# Mutating a minibinder against a DUF2007 protein

The starting design was a 92-residue minibinder that sat with its second and third helices against a DUF2007 domain-containing protein from Actinomycetota.

Target sequence: MSGTGPDLTVLEVVPTEAEAELICSLLQDAGIPAMQRQTTMGGGAADGFPAGGPREILVRAEQLSRARETLERQQRGAG

Starting binder: SELRRLLRDFREFMEVDKRPDNRRNRRRRERLLDNFIMHFADFFKRPRNRREDPKVRRLLKLLLRLYRKVHAGRRADEDDIDEIEDILEELA

Computed backbone of the complex, before any changes:
């Protein structure tokens, strides 16, 4: 069974698949492997979320600080 | 090509973003941007399309900022929109 290791932690929960894709792409570009998975927080079908619904973004616990810093730097560097 | 299609899709978002701020136009902006982002991400995930290019990194930063403003119901920064279009034109 393949896995990402026992030390995965949630970096962020985002409302849409589109936002999750952007964040994962930024982390991957910074050399930080990231997973996403669907959460049940959105509930049933008509929960108001766009396609894909809420997503958890997961990184290794040892990279959590780097991941957060990377996202902060991207926001700060963009303006 | 797919990059030309992405550019065309983003330009459709740009057209709707110029319209008056009402519920119908906000929903359409959100749908167009979500669709564009999903196609954009799918295109650049493919190994043959991956680029280690500062312009792609900048584009990702701008798209995340734009996404968050549009989905919060805030007016987007015209400079960010123009830079996204410029980068897409350069890549296509």
């Amino acid at each position: 069974m393949s896995g990402t290791g026992p030390d995965l932690t949630v970096l962020e929960v985002v409302p849409t698949e589109a936002e999750a894709e952007l964040i994962c792409s930024l982390l991957q570009d910074a050399g930080i492997p990231a997973m996403q998975r669907q959460t049940t927080m959105g509930g049933g079908a008509a929960d108001g979320f766009p396609a894909g619904g809420p997503r958890e973004i997961l990184v290794r616990a040892e990279q959590l600080s780097r991941a957060r810093e990377t996202l902060e730097r991207q926001q700060r560097g963009a303006g | 090509s797919e990059l030309r299609r992405l550019l065309r899709d983003f330009r459709e978002f740009m057209e709707v973003d110029k319209r008056p701020d009402n519920r119908r136009n906000r929903r359409r902006r959100e749908r167009l941007l979500d669709n564009f982002i999903m196609h954009f991400a799918d295109f650049f995930k493919r190994p043959r399309n991956r680029r280690e290019d500062p312009k792609v990194r900048r584009l990702l930063k701008l798209l995340l900022r734009l996404y968050r403003k549009v989905h919060a119901g805030r007016r987007a920064d015209e400079d960010d929109i123009d830079e996204i279009e410029d980068i897409l034109e350069e890549l296509a």

The binder's Ile37, Leu60, Leu63 and Leu64 met a hydrophobic patch formed by the target's Ala18, Leu22, Ile23 and Leu26. Around it, binder Lys45 paired with target Glu21, binder Arg57 with target Asp29, and binder Arg68 with target Glu12 and Glu19. All structures and binding effects here were predicted from computer models, and none was measured. Every mutation was made in the binder, on the running best.

## 1. A41Y

A41Y was expected to weaken binding. The binder's Ala41 had rested against target Glu21, and with tyrosine there the complex could not be modelled reliably. A rigid aromatic ring may have been awkward to fit so close to the target helix.

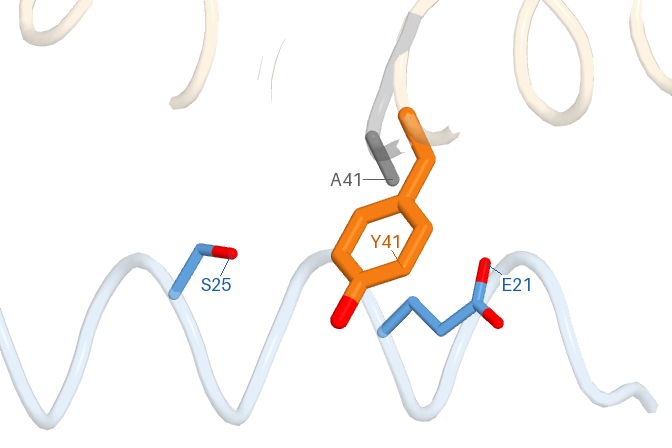
Close-up of A41Y near target Glu21 and Ser25, with the old side chain gray, the new one orange and target residues blue. Throughout, dashed lines are the polar contacts of just the one model drawn; a bond that most other predictions lack is treated as absent in the text.

## 2. R68E

The R68E variant lost a great deal of predicted affinity. Binder Arg68 had formed salt bridges with target Glu12 and Glu19, and no dependable binding mode emerged after the swap. Reversing the charge probably turned attraction to that acidic pair into repulsion.

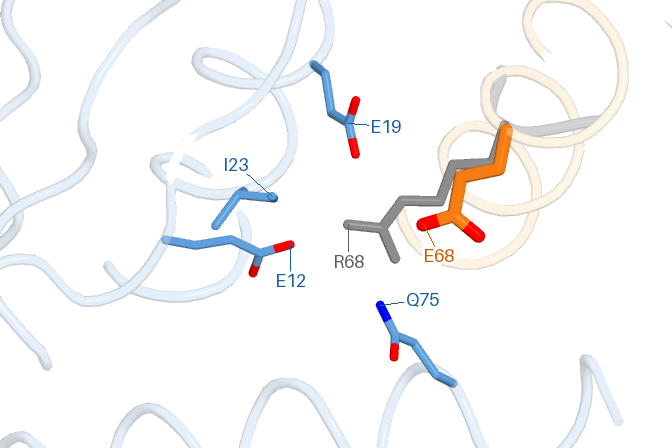
R68E beside target Glu12, Glu19, Ile23 and Gln75.

## 3. I37W, M38V, L63I, L64Q

Next to the running best, the I37W/M38V/L63I/L64Q variant was predicted to bind far worse, and its placement was uncertain. The original side chains had covered the target helix from Glu17 to Leu26. A bulky tryptophan and a polar glutamine on the hydrophobic patch were plausible culprits, though neither was tested alone.

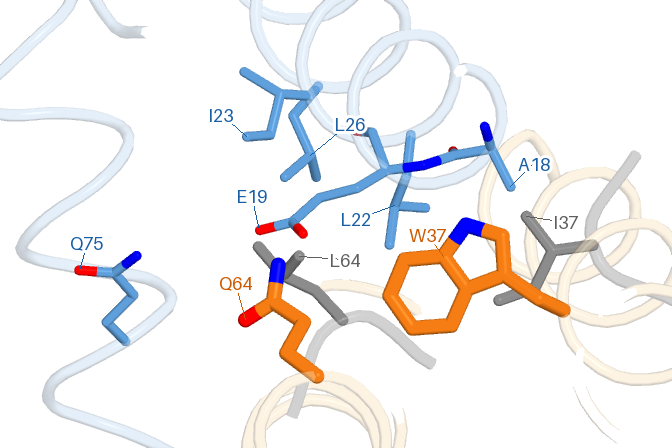
I37W and L64Q with target Ala18, Leu22, Ile23 and Leu26.

## 4. L63E, L64E

The L63E/L64E variant, modelled with the target, was seemingly a much weaker binder, with no trustworthy docking. Both binder leucines had touched target Leu22, and Leu64 had also reached target Ile23 and Leu26. Burying carboxylates against nonpolar side chains costs them their water, which likely explained the loss.

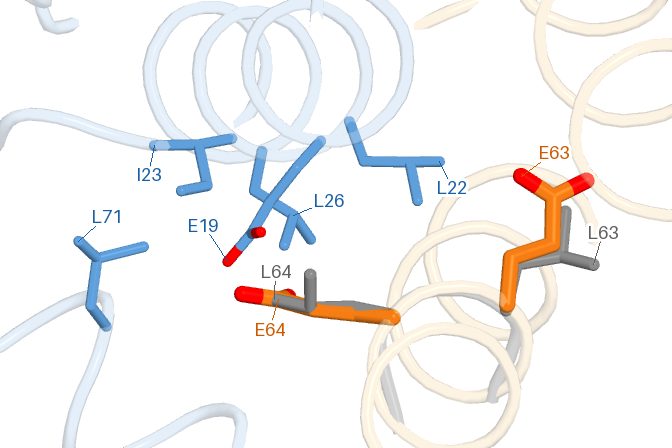
L63E and L64E laid onto the earlier design's pose, near target Glu19, Leu22, Ile23 and Leu26.

## 5. A41M, K61P

A41M with K61P was expected to improve binding greatly, and this became the running best. Binder Met41 kept alanine's contact with target Glu21, using a longer, flexible chain. Binder Pro61 retained lysine's contact with target Gln74, added target Leu26 and made a backbone hydrogen bond with target Gln75, which binder Leu64 now touched too. Proline often disrupts helices, but here it may have helped seat the end of the target's last helix. The two contributions could not be separated.

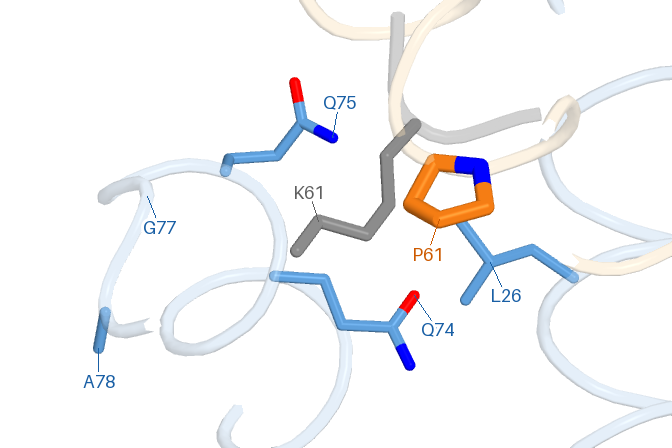
K61P near target Leu26, Gln74 and Gln75.

## 6. M38I, P61Y, L64F, Y67H

The M38I/P61Y/L64F/Y67H variant lost much of its predicted affinity and could not be placed with confidence. It replaced the binder's Pro61 and Leu64, both in contact with target Leu26 and Gln75, along with residues facing target Thr16 to Glu19. Aromatic rings a helical turn apart may have crowded the interface, but no single cause could be assigned.

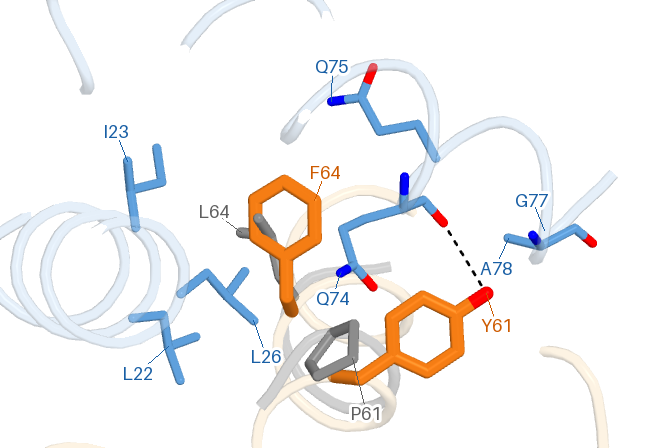
P61Y and L64F with target Leu22, Leu26, Gln74 and Gln75.

## 7. A92V

Compared with the running best, the A92V variant was predicted to bind about equally well, and it was not kept. Neither side chain at the binder's C-terminus made lasting contact with the target.

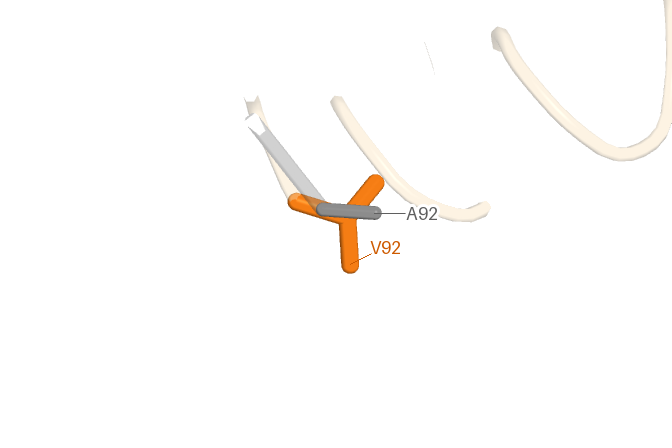
A92V, with no target residue close enough to be drawn.

## 8. L60I

In the modelled complex, the L60I variant was seemingly a stronger binder, and it became the running best. Binder Ile60 kept leucine's contacts with target Ser25 and Leu26 and also reached target Leu22, while binder Pro61 lost touch with target Leu26. Since the two side chains are isomers, the gain probably came from shape, with the branch nearer the backbone fitting the patch better.

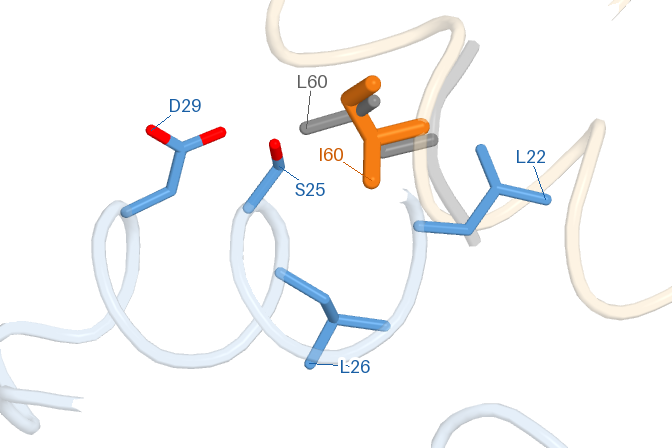
L60I against target Leu22, Ser25 and Leu26.

## 9. D34S, L63F, L64N, Y67L

Together, D34S, L63F, L64N and Y67L were expected to weaken binding sharply. Binder Asn64 put a polar amide against target Leu22 and Leu26 and lost leucine's contact with target Ile23. Binder Leu67 could not make tyrosine's hydrogen bond to target Thr16, although binder His71 picked one up. Contacts at binder positions 34 and 63 hardly changed, making 64 and 67 the likelier sources of the loss.

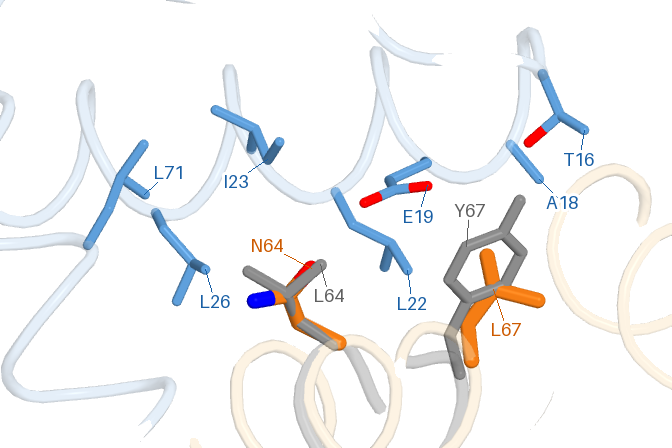
L64N and Y67L near target Thr16, Glu19, Leu22 and Ile23.

## 10. R57Y, L64W

The R57Y/L64W variant lost predicted affinity. Binder Trp64 reached well beyond leucine's contacts with target Leu22 and Ile23, touching target Leu26, Leu71, Gln74 and Gln75 and hydrogen bonding to target Glu19. Binder Tyr57 still lay against target Asp29, but without arginine's complementary charge. Lost attraction or strain from the large ring could have outweighed the wider contact.

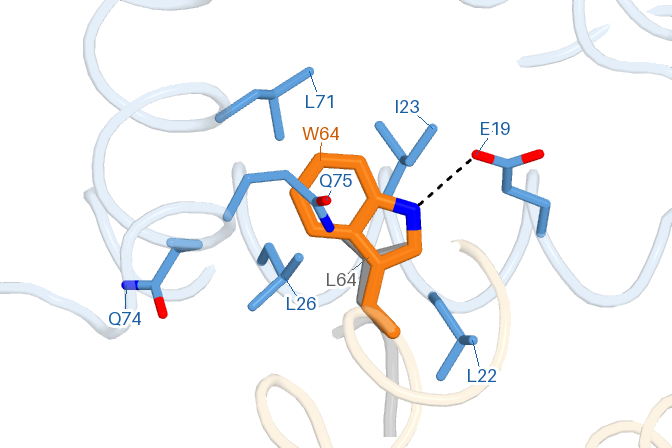
L64W among target Glu19, Leu22, Ile23, Leu26, Leu71, Gln74 and Gln75.

## 11. L63F

Next to the running best, the L63F variant was predicted to bind about as well, and it was not adopted. Binder Phe63 leaned on target Leu22 as leucine had, while binder Lys45 moved its salt bridge from target Glu21 to Asp29. Position 63 apparently had room for a larger hydrophobic group but gained nothing from it.

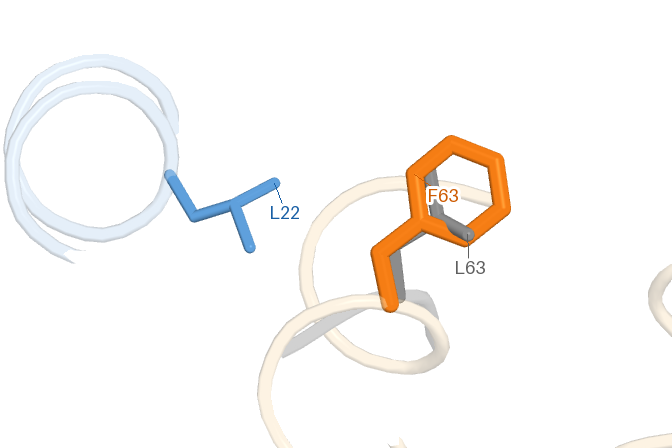
L63F next to target Leu22.

## 12. D34N, R57Q, L63Y, R65Q

The D34N/R57Q/L63Y/R65Q variant appeared in the model to be a weaker binder. Binder Gln65 traded arginine's contacts with target Gln75 and Gly77 for a hydrogen bond to the backbone of target Ala78. Binder Gln57 and Tyr63 stayed on target Asp29 and Leu22, respectively, and binder Asn34 only grazed the target. Removing positive charge near an acidic surface may have hurt, though the contacts did not settle it.

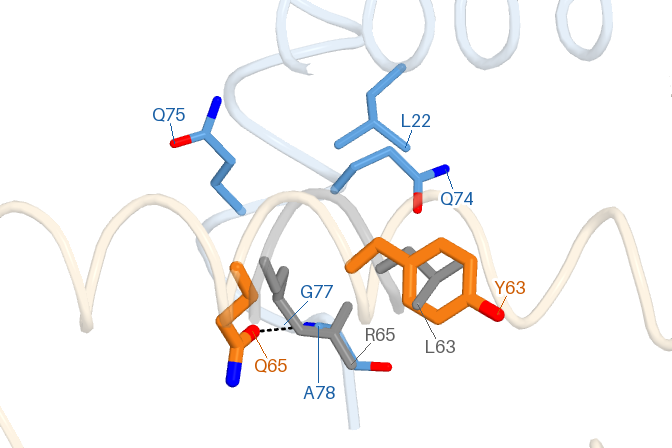
L63Y and R65Q with target Leu22, Gln75, Gly77 and Ala78.

## 13. I37Y

I37Y was expected to weaken binding severely, and it left no reliable model of the complex. Binder Ile37 had nestled against target Ala18 and Leu22. This single mutation suggested that the site suited a compact aliphatic side chain, which also fitted the earlier result for the variant containing I37W.

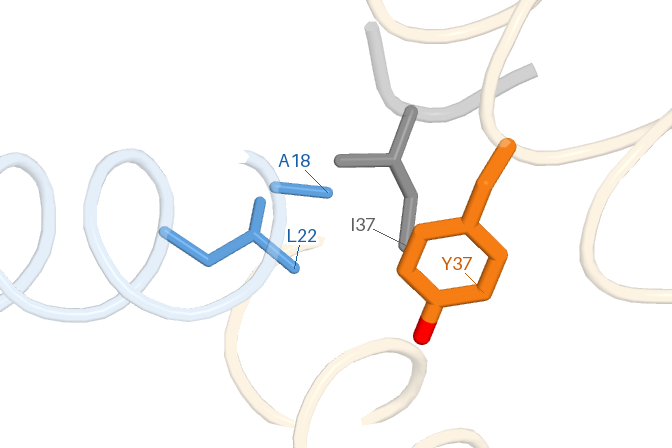
I37Y facing target Ala18 and Leu22.

## 14. R51K, Y67F

The R51K/Y67F variant gave up some predicted affinity. Binder Phe67 stayed against target Glu19 but, lacking the hydroxyl, lost the hydrogen bond to target Thr16. Binder Arg51 had only brushed target Ser25 and Asp29, and lysine made no persistent contact, so the missing hydrogen bond seemed the likelier cause.

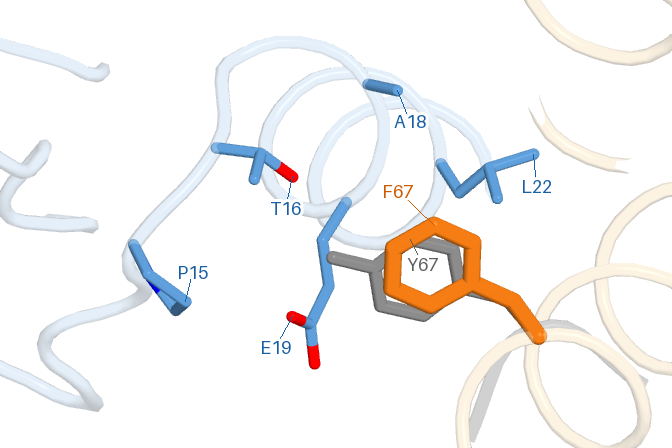
Y67F near target Thr16 and Glu19.

## 15. M38Y, I60M, L64Y, Y67T

Against the running best, the M38Y/I60M/L64Y/Y67T variant was predicted to bind worse. Binder Tyr64 hydrogen bonded to target Gln75 and spread toward target Leu71 and Gln74, but left target Leu22. Binder Met60 lost target Ser25 and Leu26, binder Tyr38 largely withdrew from target Glu17 and Ala18, and binder Thr67 made no hydrogen bond to target Thr16. The new contacts apparently did not repay these losses.

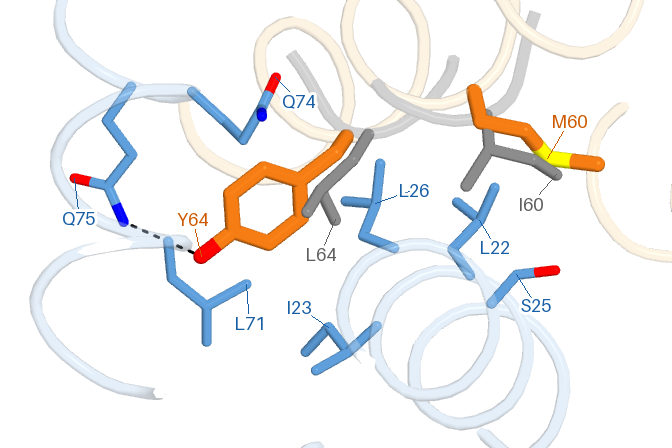
I60M and L64Y with target Leu22, Ser25, Leu26 and Gln75.

## 16. R68I

Modelled with the target, the R68I variant was seemingly a far weaker binder. Binder Ile68 touched target Gln75, but the salt bridges to target Glu12 and Glu19 were gone. Because a neutral replacement was very costly too, repulsion alone was unlikely to explain R68E: arginine's own interactions seemed to matter.

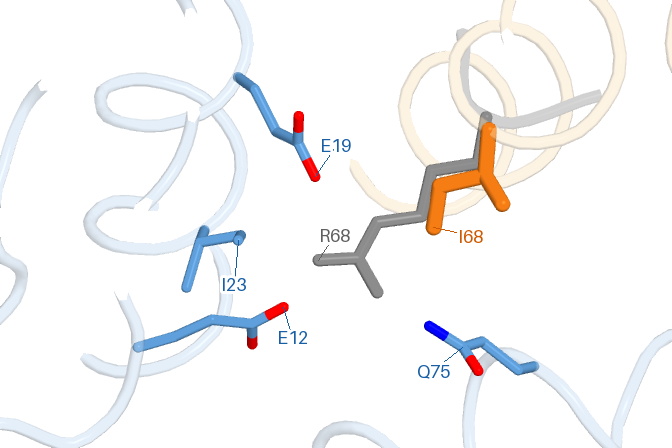
R68I near target Glu12, Glu19 and Gln75.

## 17. I37K, R51F

I37K with R51F was expected to weaken binding greatly. Binder Lys37 only skimmed target Thr16 and Ala18, and both it and binder Leu63 lost contact with target Leu22, although binder Met41 moved in. Binder position 51 remained marginal, so the loss probably came from putting a charge where isoleucine had covered the hydrophobic patch.

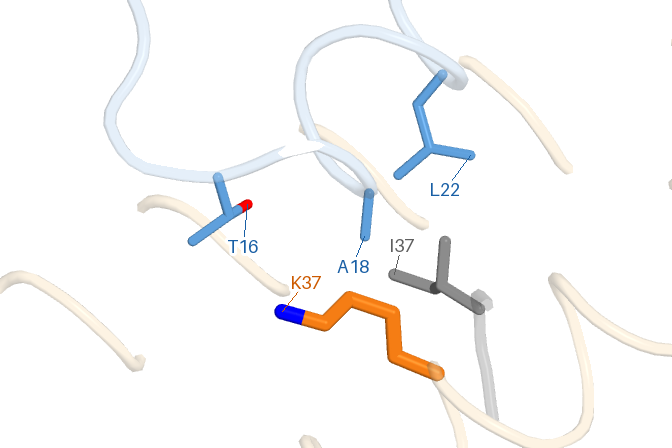
I37K beside target Thr16, Ala18 and Leu22.

## 18. N25T, F44K, Y67H, H71F

The N25T/F44K/Y67H/H71F variant gained predicted affinity and became the running best. Binder His67 kept tyrosine's hydrogen bond to target Thr16 and added one to target Glu19. From positions that had made no steady contact, binder Phe71 settled on target Thr16 and binder Lys44 hydrogen bonded to target Ser25. Binder Asp34 also gained a hydrogen bond to target Thr16, while binder Thr25 stayed outside the interface.

The gain plausibly came from these additions around the hydrophobic patch, but none was isolated. Y67H had also been part of variant 6, so it did not guarantee improvement.

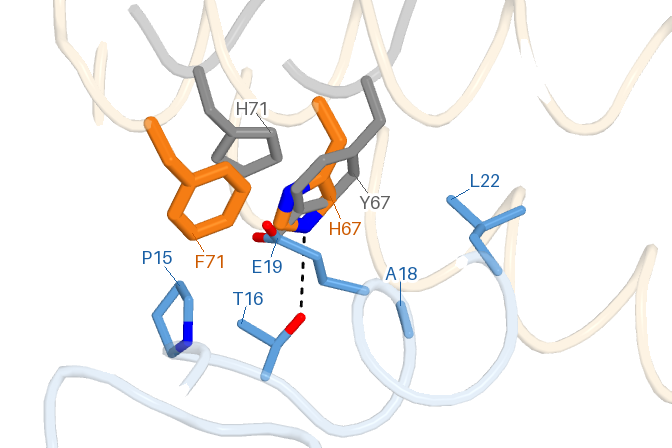
Y67H and H71F around target Thr16 and Glu19.

## The final design and what the target favors

Variant 18 was the best overall, carrying N25T, A41M, F44K, L60I, K61P, Y67H and H71F. It was predicted to bind far better than the starting design, with a confidently modelled interface.

Final binder: SELRRLLRDFREFMEVDKRPDNRRTRRRRERLLDNFIMHFMDFKKRPRNRREDPKVRRLIPLLLRLHRKVFAGRRADEDDIDEIEDILEELA

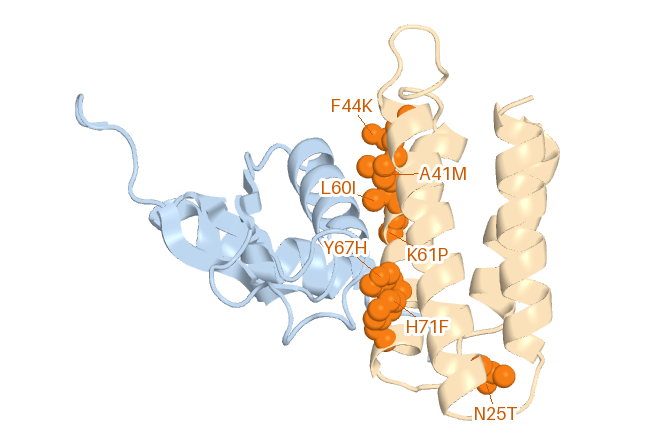
The whole final complex, with the target pale blue, the binder pale orange and side chains that differ from the start as orange spheres.

The predictions favored an aliphatic center over target Ala18, Leu22, Ile23 and Leu26: isoleucine at binder positions 37 and 60, leucine at 64, and leucine or phenylalanine at 63. Met41 and Pro61 were favored as a pair on the binder, facing target Glu21 and Gln75, respectively.

Around that center, they favored binder Arg68 against target Glu12 and Glu19, and a side chain at binder position 67, histidine or tyrosine, able to hydrogen bond to target Thr16. The best design also had binder Asp34 and Phe71 on target Thr16, and binder Lys44, Lys45 and Arg57 facing target Ser25, Glu21 and Asp29, respectively, though these were not tested individually.

The predictions argued against losing the binder's Arg68, placing aromatic or charged residues at 37, or putting tyrosine at 41. Every variant with a polar, charged or aromatic residue at binder position 64 also fared worse, though always alongside other mutations.